Mutating an antibody Fv against an Aliagarivorans DUF5062 protein

The target is a DUF5062 family protein from Aliagarivorans: MKTYKHEAQMLKKALQVGELYAQQRGFAKFPAGTSEKDKVAAIYMLLAEDKQLTPLPKDKQTGPEMRHKLVLWLAKQLPEDHYLLET

The starting Fv, numbered sequentially along each chain: VH: EVQLVESGGGLVQPGGSLRLSCEASEITLSDYFMNWVRQAPGKGLEWVSIILTDGSTYYADSVKGRFTISRDNSKNTMYLQMNSLRAEDTAVYYCARSTDTRSDLFWGQGTLVTVSS VL: QSVLTQPPSVSAAPGQKVTISCSGSSSIIAYLLVSWYQQLPGTAPKLLIYDNDERASGIPDRFSGSKSGTSATLGITGLQTGDEADYYCGTFDFFLIRWVFGGGTKLTVL

In silico complex, binder last:
């Protein structure tokens, strides 16, 4: 599994971009107080449904695996020299 | 109250150098993205440079190779070293901080740099 | 690279409503957060709206922001003569690591 030096920052940004993606698709903002866990699951499922990422096998749809999928989804959108891609 | 105070502006000839400073109060600069943004007389806002929380630096194409952004954490101060100055660098230079998760610039008062023969 | 386009000027009478648009030149703007700044004559810019629709501390609720696709909008209701200023949209281009600003809109309160 590829691990980025800024993985925590990448996840935060992936959730921000993912929520903007959801809003463009017509979904409301997450209610205040929505947990990170719930945001990760919701955004992961939307992106998988929209074929923006390859779904995890059913037995690997865990919190850590979904977070990493979102990180990889963001990483593919960044220029190669982006500071967040440092390993 | 958070304040960003720029200093070091003045009159300089083309080809000259100048160093701007931005001193912050009530925040630790290294916790934020710190920016220089300039505004030529009667013109709009132009981003110049950023230093990220990890110390990475980025520059507008118009200043690359001439300007250097830096930070001295012990003085809670950010700098802009401007070399090989040109007439088109004439502007009010603003220090502005933002966070890594928000689109949220907070601005200082600005310092005027005039590049003229 | 992305360009943010604003109308050069807008005007309205005191007490009325005005909107100022900010349009991105590329679809990537849909995935960025827009902020709005007021610049009163002779002063530094002041943050009004961040993250598309959040008011900065101390900003009255007659200022509002919204974004749909690649277009953002600043709304000002109950116009006052003190609102006469230049207004800028801006975004942090997280992908290229740079700030981008609109060209500014001069609001005249007649």
């Amino acid at each position: 599994m590829k691990t980025y030096k800024h993985e925590a920052q990448m996840l935060k940004k992936a959730l921000q971009v993912g929520e903007l993606y959801a809003q463009q698709r017509g979904f409301a903002k997450f209610p205040a107080g929505t947990s990170e866990k719930d945001k990760v699951a919701a955004i992961y499922m939307l992106l998988a449904e929209d074929k923006q990422l390859t779904p995890l096998p059913k037995d690997k749809q865990t919190g850590p695996e979904m977070r990493h999928k979102l990180v990889l989804w963001l990483a593919k959108q960044l220029p190669e020299d982006h500071y967040l891609l440092e390993t | 109250e958070v304040q960003l105070v720029e200093s070091g502006g003045g009159l300089v000839q083309p080809g000259g150098s100048l160093r701007l400073s931005c001193e912050a109060s009530e925040i630790t600069l290294s916790d934020y993205f710190m920016n220089w943004v300039r505004q030529a007389p009667g013109k709009g806002l132009e981003w110049v440079s950023i230093i990220l929380t990890d110390g990475s630096t980025y520059y507008a194409d118009s200043v690359k190779g001439r300007f250097t952004i830096s930070r001295d954490n012990s003085k809670n101060t950010m700098y802009l070293q401007m070399n090989s100055l040109r007439a088109e660098d004439t502007a009010v230079y603003y220090c502005a901080r933002s966070t890594d998760t928000r689109s949220d610039l907070f601005w200082g008062q600005g310092t005027l740099v005039t590049v003229s023969s | 690279q992305s360009v943010l386009t604003q109308p050069p000027s807008v005007s309205a009478a005191p007490g009325q409503k005005v909107t100022i648009s900010c349009s991105g030149s590329s679809s990537i703007i849909a995935y960025l957060l827009v902020s709005w700044y007021q610049q009163l004559p002779g002063t530094a810019p002041k943050l009004l709206i961040y993250d598309n629709d959040e008011r900065a501390s101390g900003i009255p609720d007659r200022f509002s922001g919204s974004k749909s696709g690649t277009s953002a909008t600043l709304g000002i209701t109950g116009l006052q003569t003190g609102d006469e200023a230049d207004y800028y949209c801006g975004t942090f281009d997280f992908f290229l690591i740079r700030w981008v600003f609109g060209g500014g809109t001069k609001l005249t309160v007649l």

All structures and binding effects here are computed predictions, not measurements.

Round one is light F95→L, which is predicted to be damaging relative to the starting design, our first reference. In CDR-L3, the phenylalanine rests against target Q77 and L78. Leucine is also hydrophobic but lacks the broad ring, which may matter here. The variant has no reliable binding pose, so its contacts are unknown, and it is dropped.

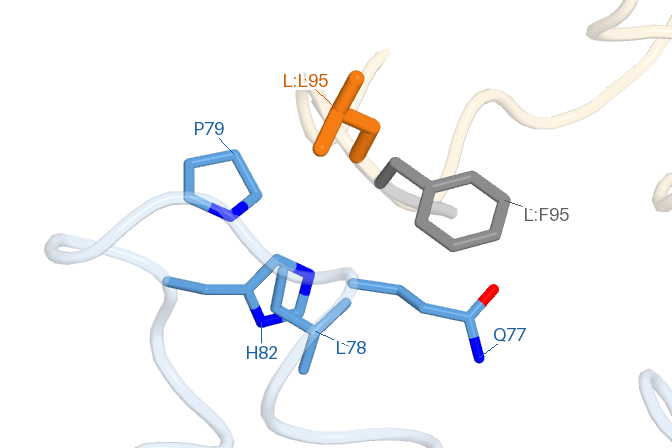
Light F95→L on the earlier pose near target Q77 and L78, with the old side chain gray, the new one orange and target residues blue. These views use one predicted model apiece and draw its polar contacts as dashes; only those that persist from model to model count as bonds in the text.

Heavy Y58→Q is predicted to be tolerated, with essentially no change. This CDR-H2 tyrosine only grazes target Y83 and glutamine finds no lasting contact, so there is probably little to lose. The reference keeps tyrosine.

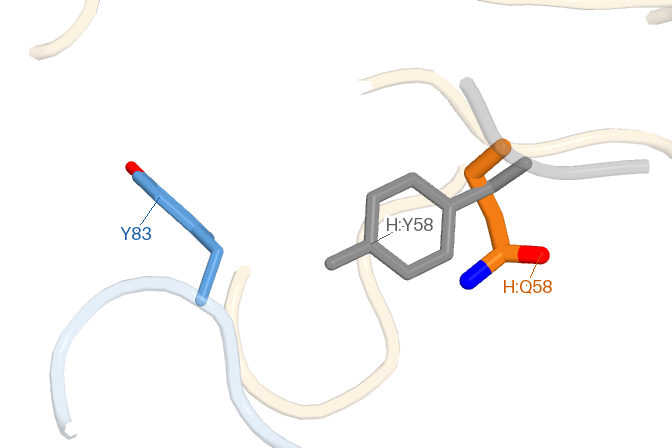
Heavy Y58→Q beside target Y83.

Next, light F94→Y is predicted to be damaging. The CDR-L3 ring lies against target K13 and L74, and the residue has a backbone hydrogen bond to target H82. Tyrosine adds just a hydroxyl, yet the variant cannot be placed with confidence. That polar group may be hard to bury here, and phenylalanine stays.

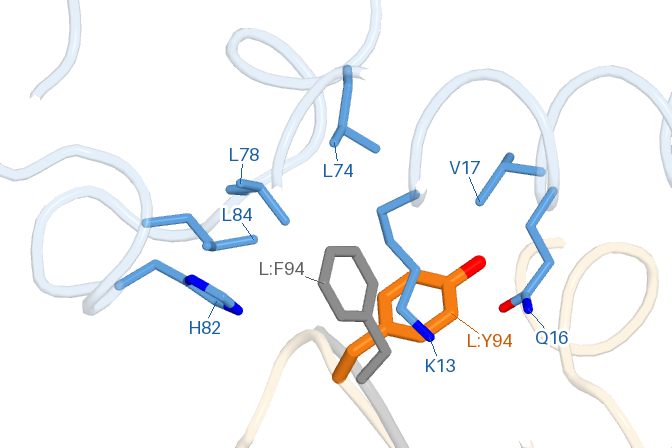
Light F94→Y on the earlier pose, among target K13, L74 and H82.

For heavy D100→W, the predicted effect is damaging. This CDR-H3 aspartate has a backbone hydrogen bond to target K13. A bulky indole could disturb the loop's approach, though the pose is too uncertain to show it. The reference is unchanged.

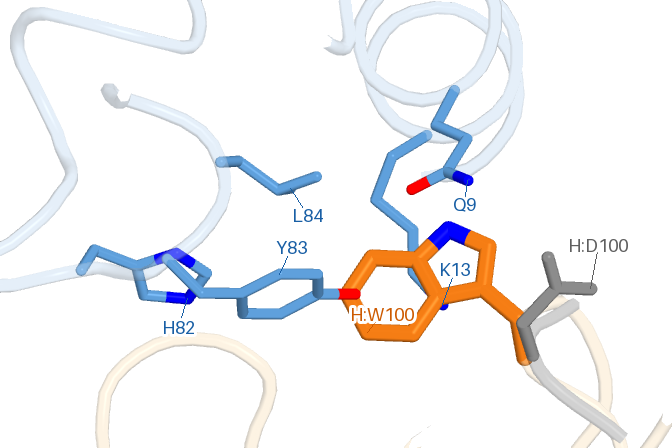
Heavy D100→W on the earlier pose, near target Q9 and K13.

Round five pairs heavy T101→N with light F95→I and is predicted to be damaging. In the reference, the CDR-H3 threonine makes a backbone hydrogen bond to target Q16, while the phenylalanine covers target Q77 and L78. No dependable pose emerges, and the two effects cannot be separated. Neither mutation is kept.

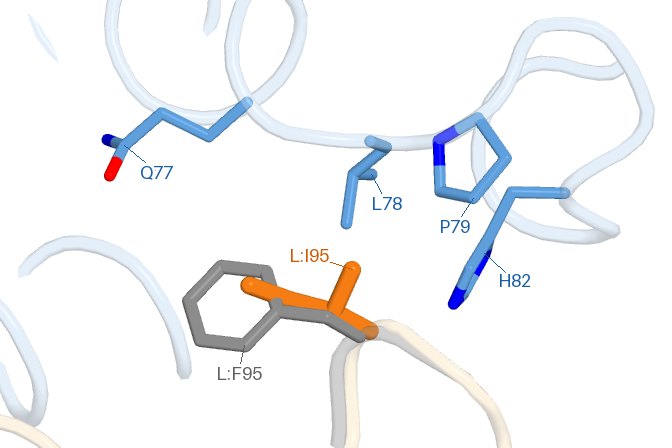
Light F95→I near target Q77, L78, P79 and H82.

Together, light N52→L and light D53→N are predicted to be damaging. Both sit in CDR-L2, where the original asparagine brushes target L20 and the aspartate forms a salt bridge with target K29. Removing the negative charge is a plausible cause, but with two mutations and an unresolved pose it remains an inference. The pair is discarded.

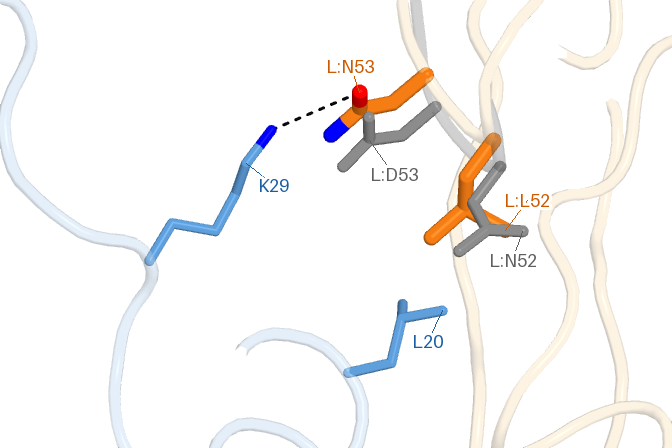
Light N52→L and D53→N with target L20 and K29.

Heavy T101→N with heavy R102→S is predicted to be advantageous. Asparagine retains threonine's backbone bond to target Q16, adds hydrogen bonds to target K13 and Q16, and leans against target K12. Its amide can both donate and accept hydrogen bonds, which seems to suit this polar stretch of helix. Meanwhile, heavy D100 loses its backbone bond to target K13. Neither arginine nor serine at heavy 102 holds a steady contact, but removing a positive charge from a loop facing lysines could also help. Both mutations enter the reference, with the credit undivided.

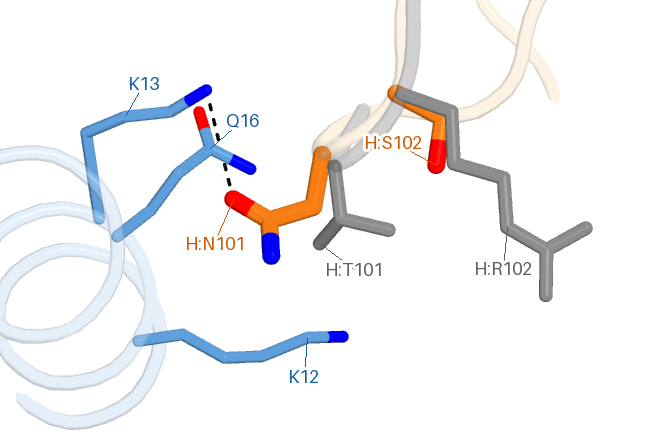
Heavy T101→N and R102→S with target K12, K13 and Q16.

Combining light L33→V and light F95→Q is predicted to be severely damaging. The CDR-L1 leucine sits against target Q16 and L20, and the phenylalanine against target Q77 and L78. Valine may be too short and glutamine too polar, though there is no trustworthy pose to check either idea against. Both are left behind.

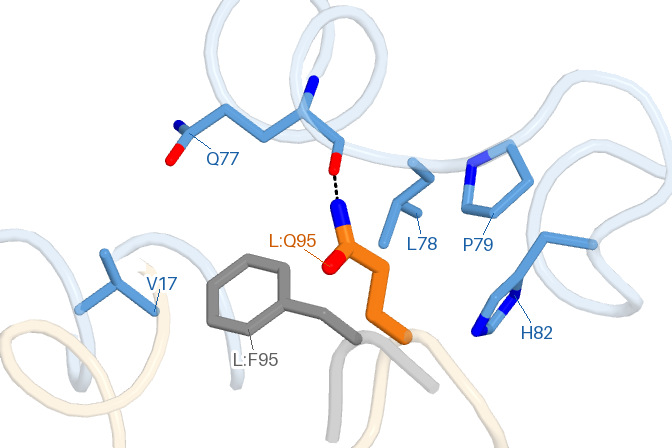
Light F95→Q near target Q77, L78 and H82.

Round nine, heavy Y58→W plus light L33→F, is predicted to be strongly damaging. The tyrosine only skims target D81 and Y83, whereas the leucine fits against target Q16 and L20. Both replacements are larger, so crowding is possible at either site, but the complex is not confidently modelled. The reference stands.

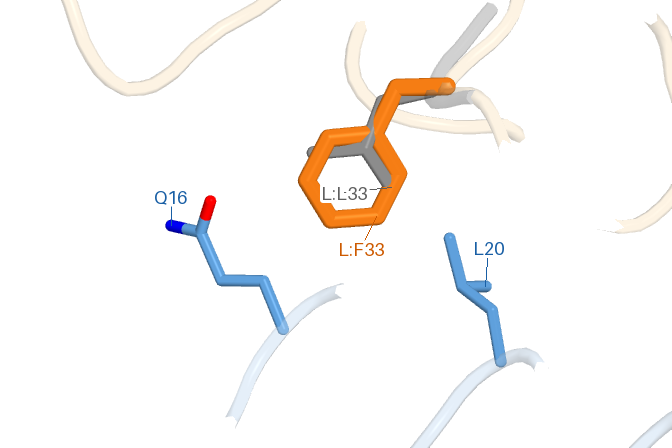
Light L33→F beside target Q16 and L20.

On its own, light L33→W is predicted to be severely damaging. Leucine's fit against target Q16 and L20 gives way to an uncertain pose. This time the loss belongs to one position, and it suggests that the space against the helix cannot hold a large aromatic ring. Leucine stays.

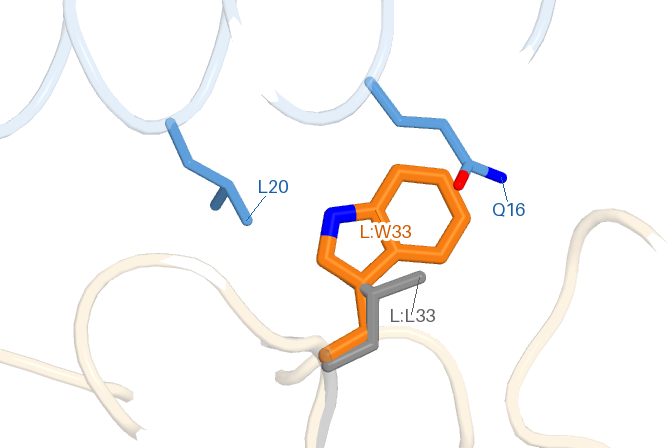
Light L33→W beside target Q16 and L20.

The double mutation light F94→E and light F95→M is predicted to be highly damaging and is dropped. In the reference, light F94 nestles among target K13, L74, L78, H82 and L84, with its neighbor on target Q77 and L78. The variant gives up both rings and has no convincing pose. Burying glutamate in such a largely hydrophobic patch would probably be costly, although methionine may contribute too.

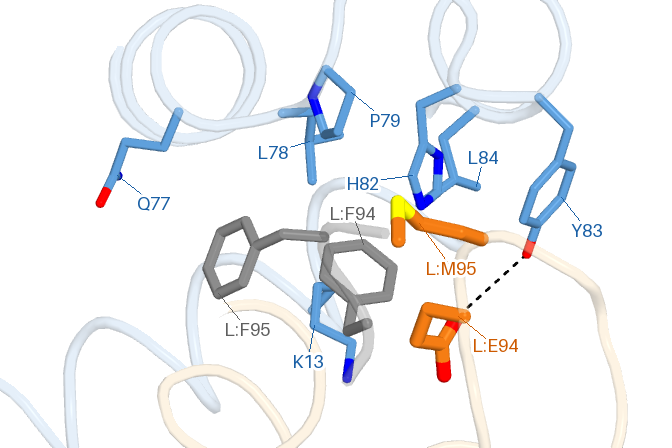
Light F94→E and F95→M among target K13, Q77, L78, H82 and L84.

In round twelve, heavy S56→R is predicted to be advantageous. The CDR-H2 serine hardly reaches target Y83, while arginine lies against that ring and forms a salt bridge with target E86. Its length and positive charge appear well matched to an aromatic residue with an acid nearby. The close approach of heavy D54 to the like-charged target E86 also disappears. Elsewhere, heavy D100 regains its backbone bond to target K13, and heavy N101 gives up a hydrogen bond to target Q16. This becomes the reference.

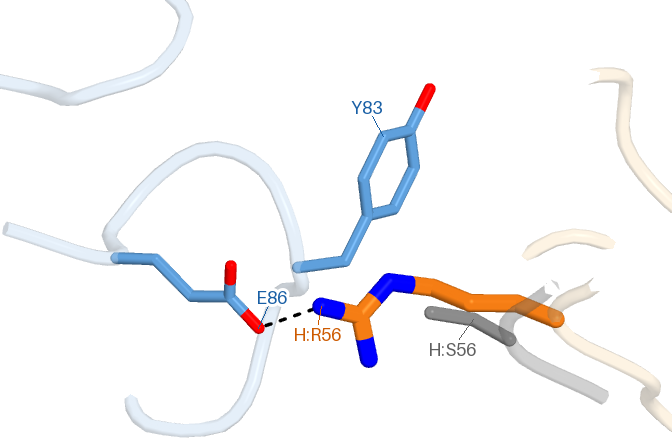
Heavy S56→R with target Y83 and E86.

Heavy D100→R alongside light F94→G is predicted to be severely damaging. The aspartate has its backbone bond to target K13, and the phenylalanine contacts target K13, L78, H82 and L84. Arginine would bring positive charge toward a lysine, while glycine removes the ring and may loosen the loop. Either could explain why no reliable pose is found, and neither is retained.

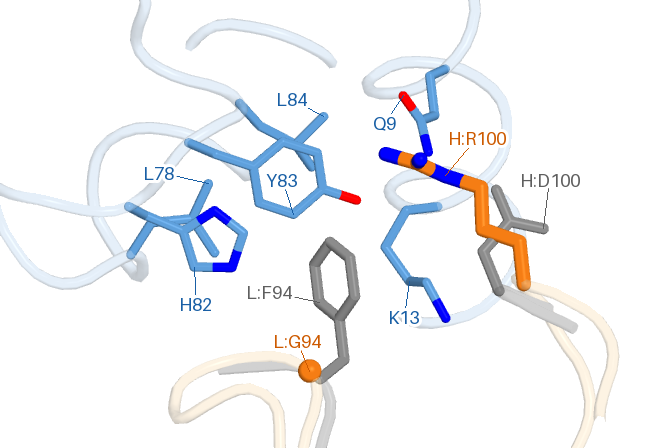
Light F94→G and heavy D100→R on the earlier pose, near target Q9, K13, L78 and H82.

With light Y31→L and light F95→V, the change is predicted to be advantageous. The CDR-L1 tyrosine contacts target V17 and Y21. Leucine keeps both and adds target L20, plausibly a better fit to this hydrophobic helix face. Valine only brushes target Q77, L78, P79 and H82, and light G69 loses a backbone bond to target Q24. The leucine's share is not isolated, but the ring at light 95 is evidently dispensable in this combination. Both mutations carry forward.

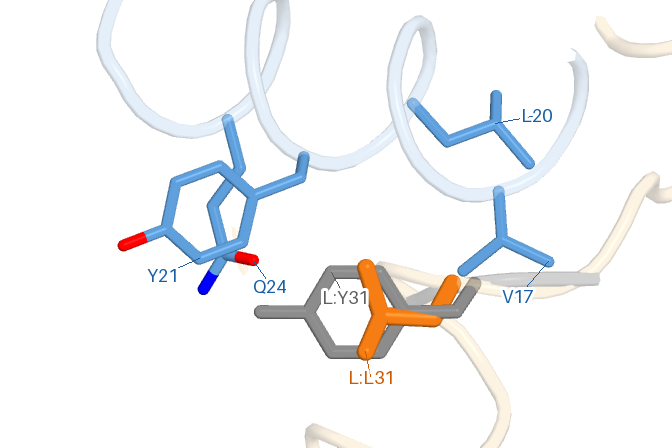
Light Y31→L with target V17, L20, Y21 and Q24.

The pairing of heavy S103→D and light L33→I is predicted to be strongly damaging. Heavy 103, in CDR-H3, has no steady contact before or after. Isoleucine keeps leucine's contact with target Q16 but loses target L20, suggesting that side-chain branching matters. Heavy D54 again approaches target E86, and heavy D100 loses its backbone bond to target K13. Either mutation could drive these shifts, and the reference takes neither.

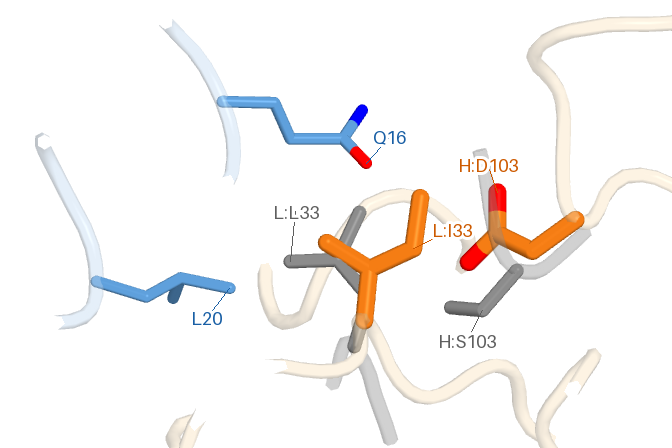
Light L33→I and heavy S103→D with target Q16 and L20.

Heavy F33→Y is predicted to be advantageous. The CDR-H1 phenylalanine makes only glancing contact with target Y83, whereas tyrosine hydrogen-bonds to it. Heavy D100 also settles against target Q9. The same substitution fares badly at light 94, and the likely difference is that here the hydroxyl has room and a partner. Tyrosine joins the reference.

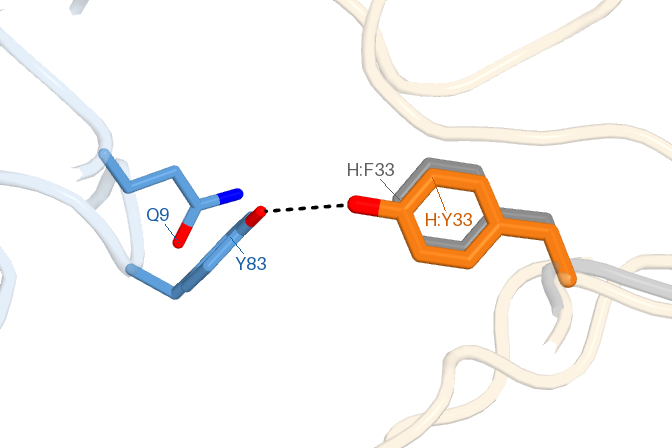
Heavy F33→Y with target Q9 and Y83.

Heavy S102→A together with light F94→H is predicted to be highly damaging and is not kept. The serine has no persistent contact, while the phenylalanine sits among target K13, V17, L74 and L78. The smaller, more polar histidine is therefore the likelier cause, though it is not tried alone and the variant's pose is uncertain.

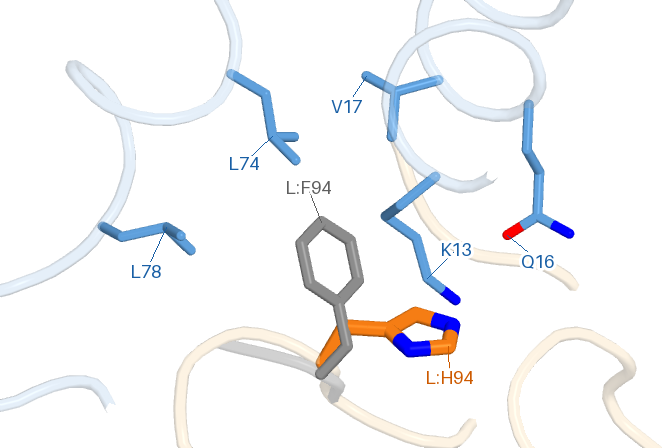
Light F94→H on the earlier pose, among target K13, V17, L74 and L78.

The best design overall carries heavy F33→Y, S56→R, T101→N and R102→S, plus light Y31→L and F95→V. It has a confidently modelled interface and is predicted to be far better than the start: VH: EVQLVESGGGLVQPGGSLRLSCEASEITLSDYYMNWVRQAPGKGLEWVSIILTDGRTYYADSVKGRFTISRDNSKNTMYLQMNSLRAEDTAVYYCARSTDNSSDLFWGQGTLVTVSS VL: QSVLTQPPSVSAAPGQKVTISCSGSSSIIALLLVSWYQQLPGTAPKLLIYDNDERASGIPDRFSGSKSGTSATLGITGLQTGDEADYYCGTFDFVLIRWVFGGGTKLTVL

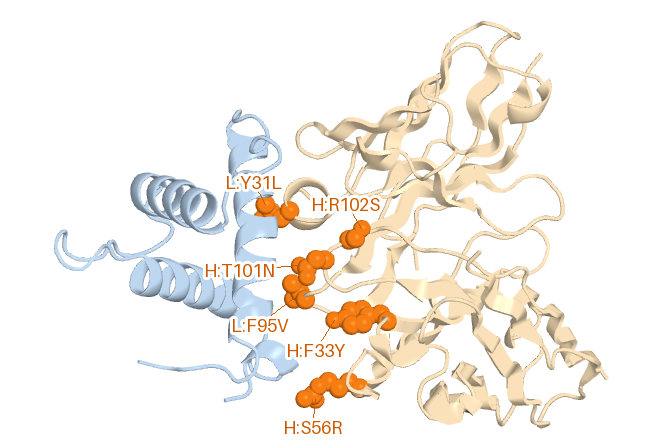
The whole final complex, with the target pale blue, the binder pale orange and side chains that differ from the start as orange spheres.

Against this target, the predictions favor closely fitted hydrophobic side chains: phenylalanine at light 94 for target K13, V17, L74 and L78, leucine at light 33 for target Q16 and L20, and leucine at light 31 for target V17, L20 and Y21. Alongside light L31, valine suffices at light 95, with a backbone bond to target H82 in the final model.

Around these, they favor complementary partners. Target Y83 takes a hydrogen bond from heavy Y33 and packing from heavy L52, heavy R56 and light I97. Target E86 pairs with the positive heavy R56, and target K29 with the negative light D53 and E54. Small polar residues, heavy D100 and N101, meet target Q9, K12, K13 and Q16.

The predictions argue against added polarity at light 94 and against tryptophan at light 33 or heavy 100. Less directly, because the evidence comes from paired mutations, they also discourage other replacements of light L33, losing the ring at light 94 and neutralizing light D53.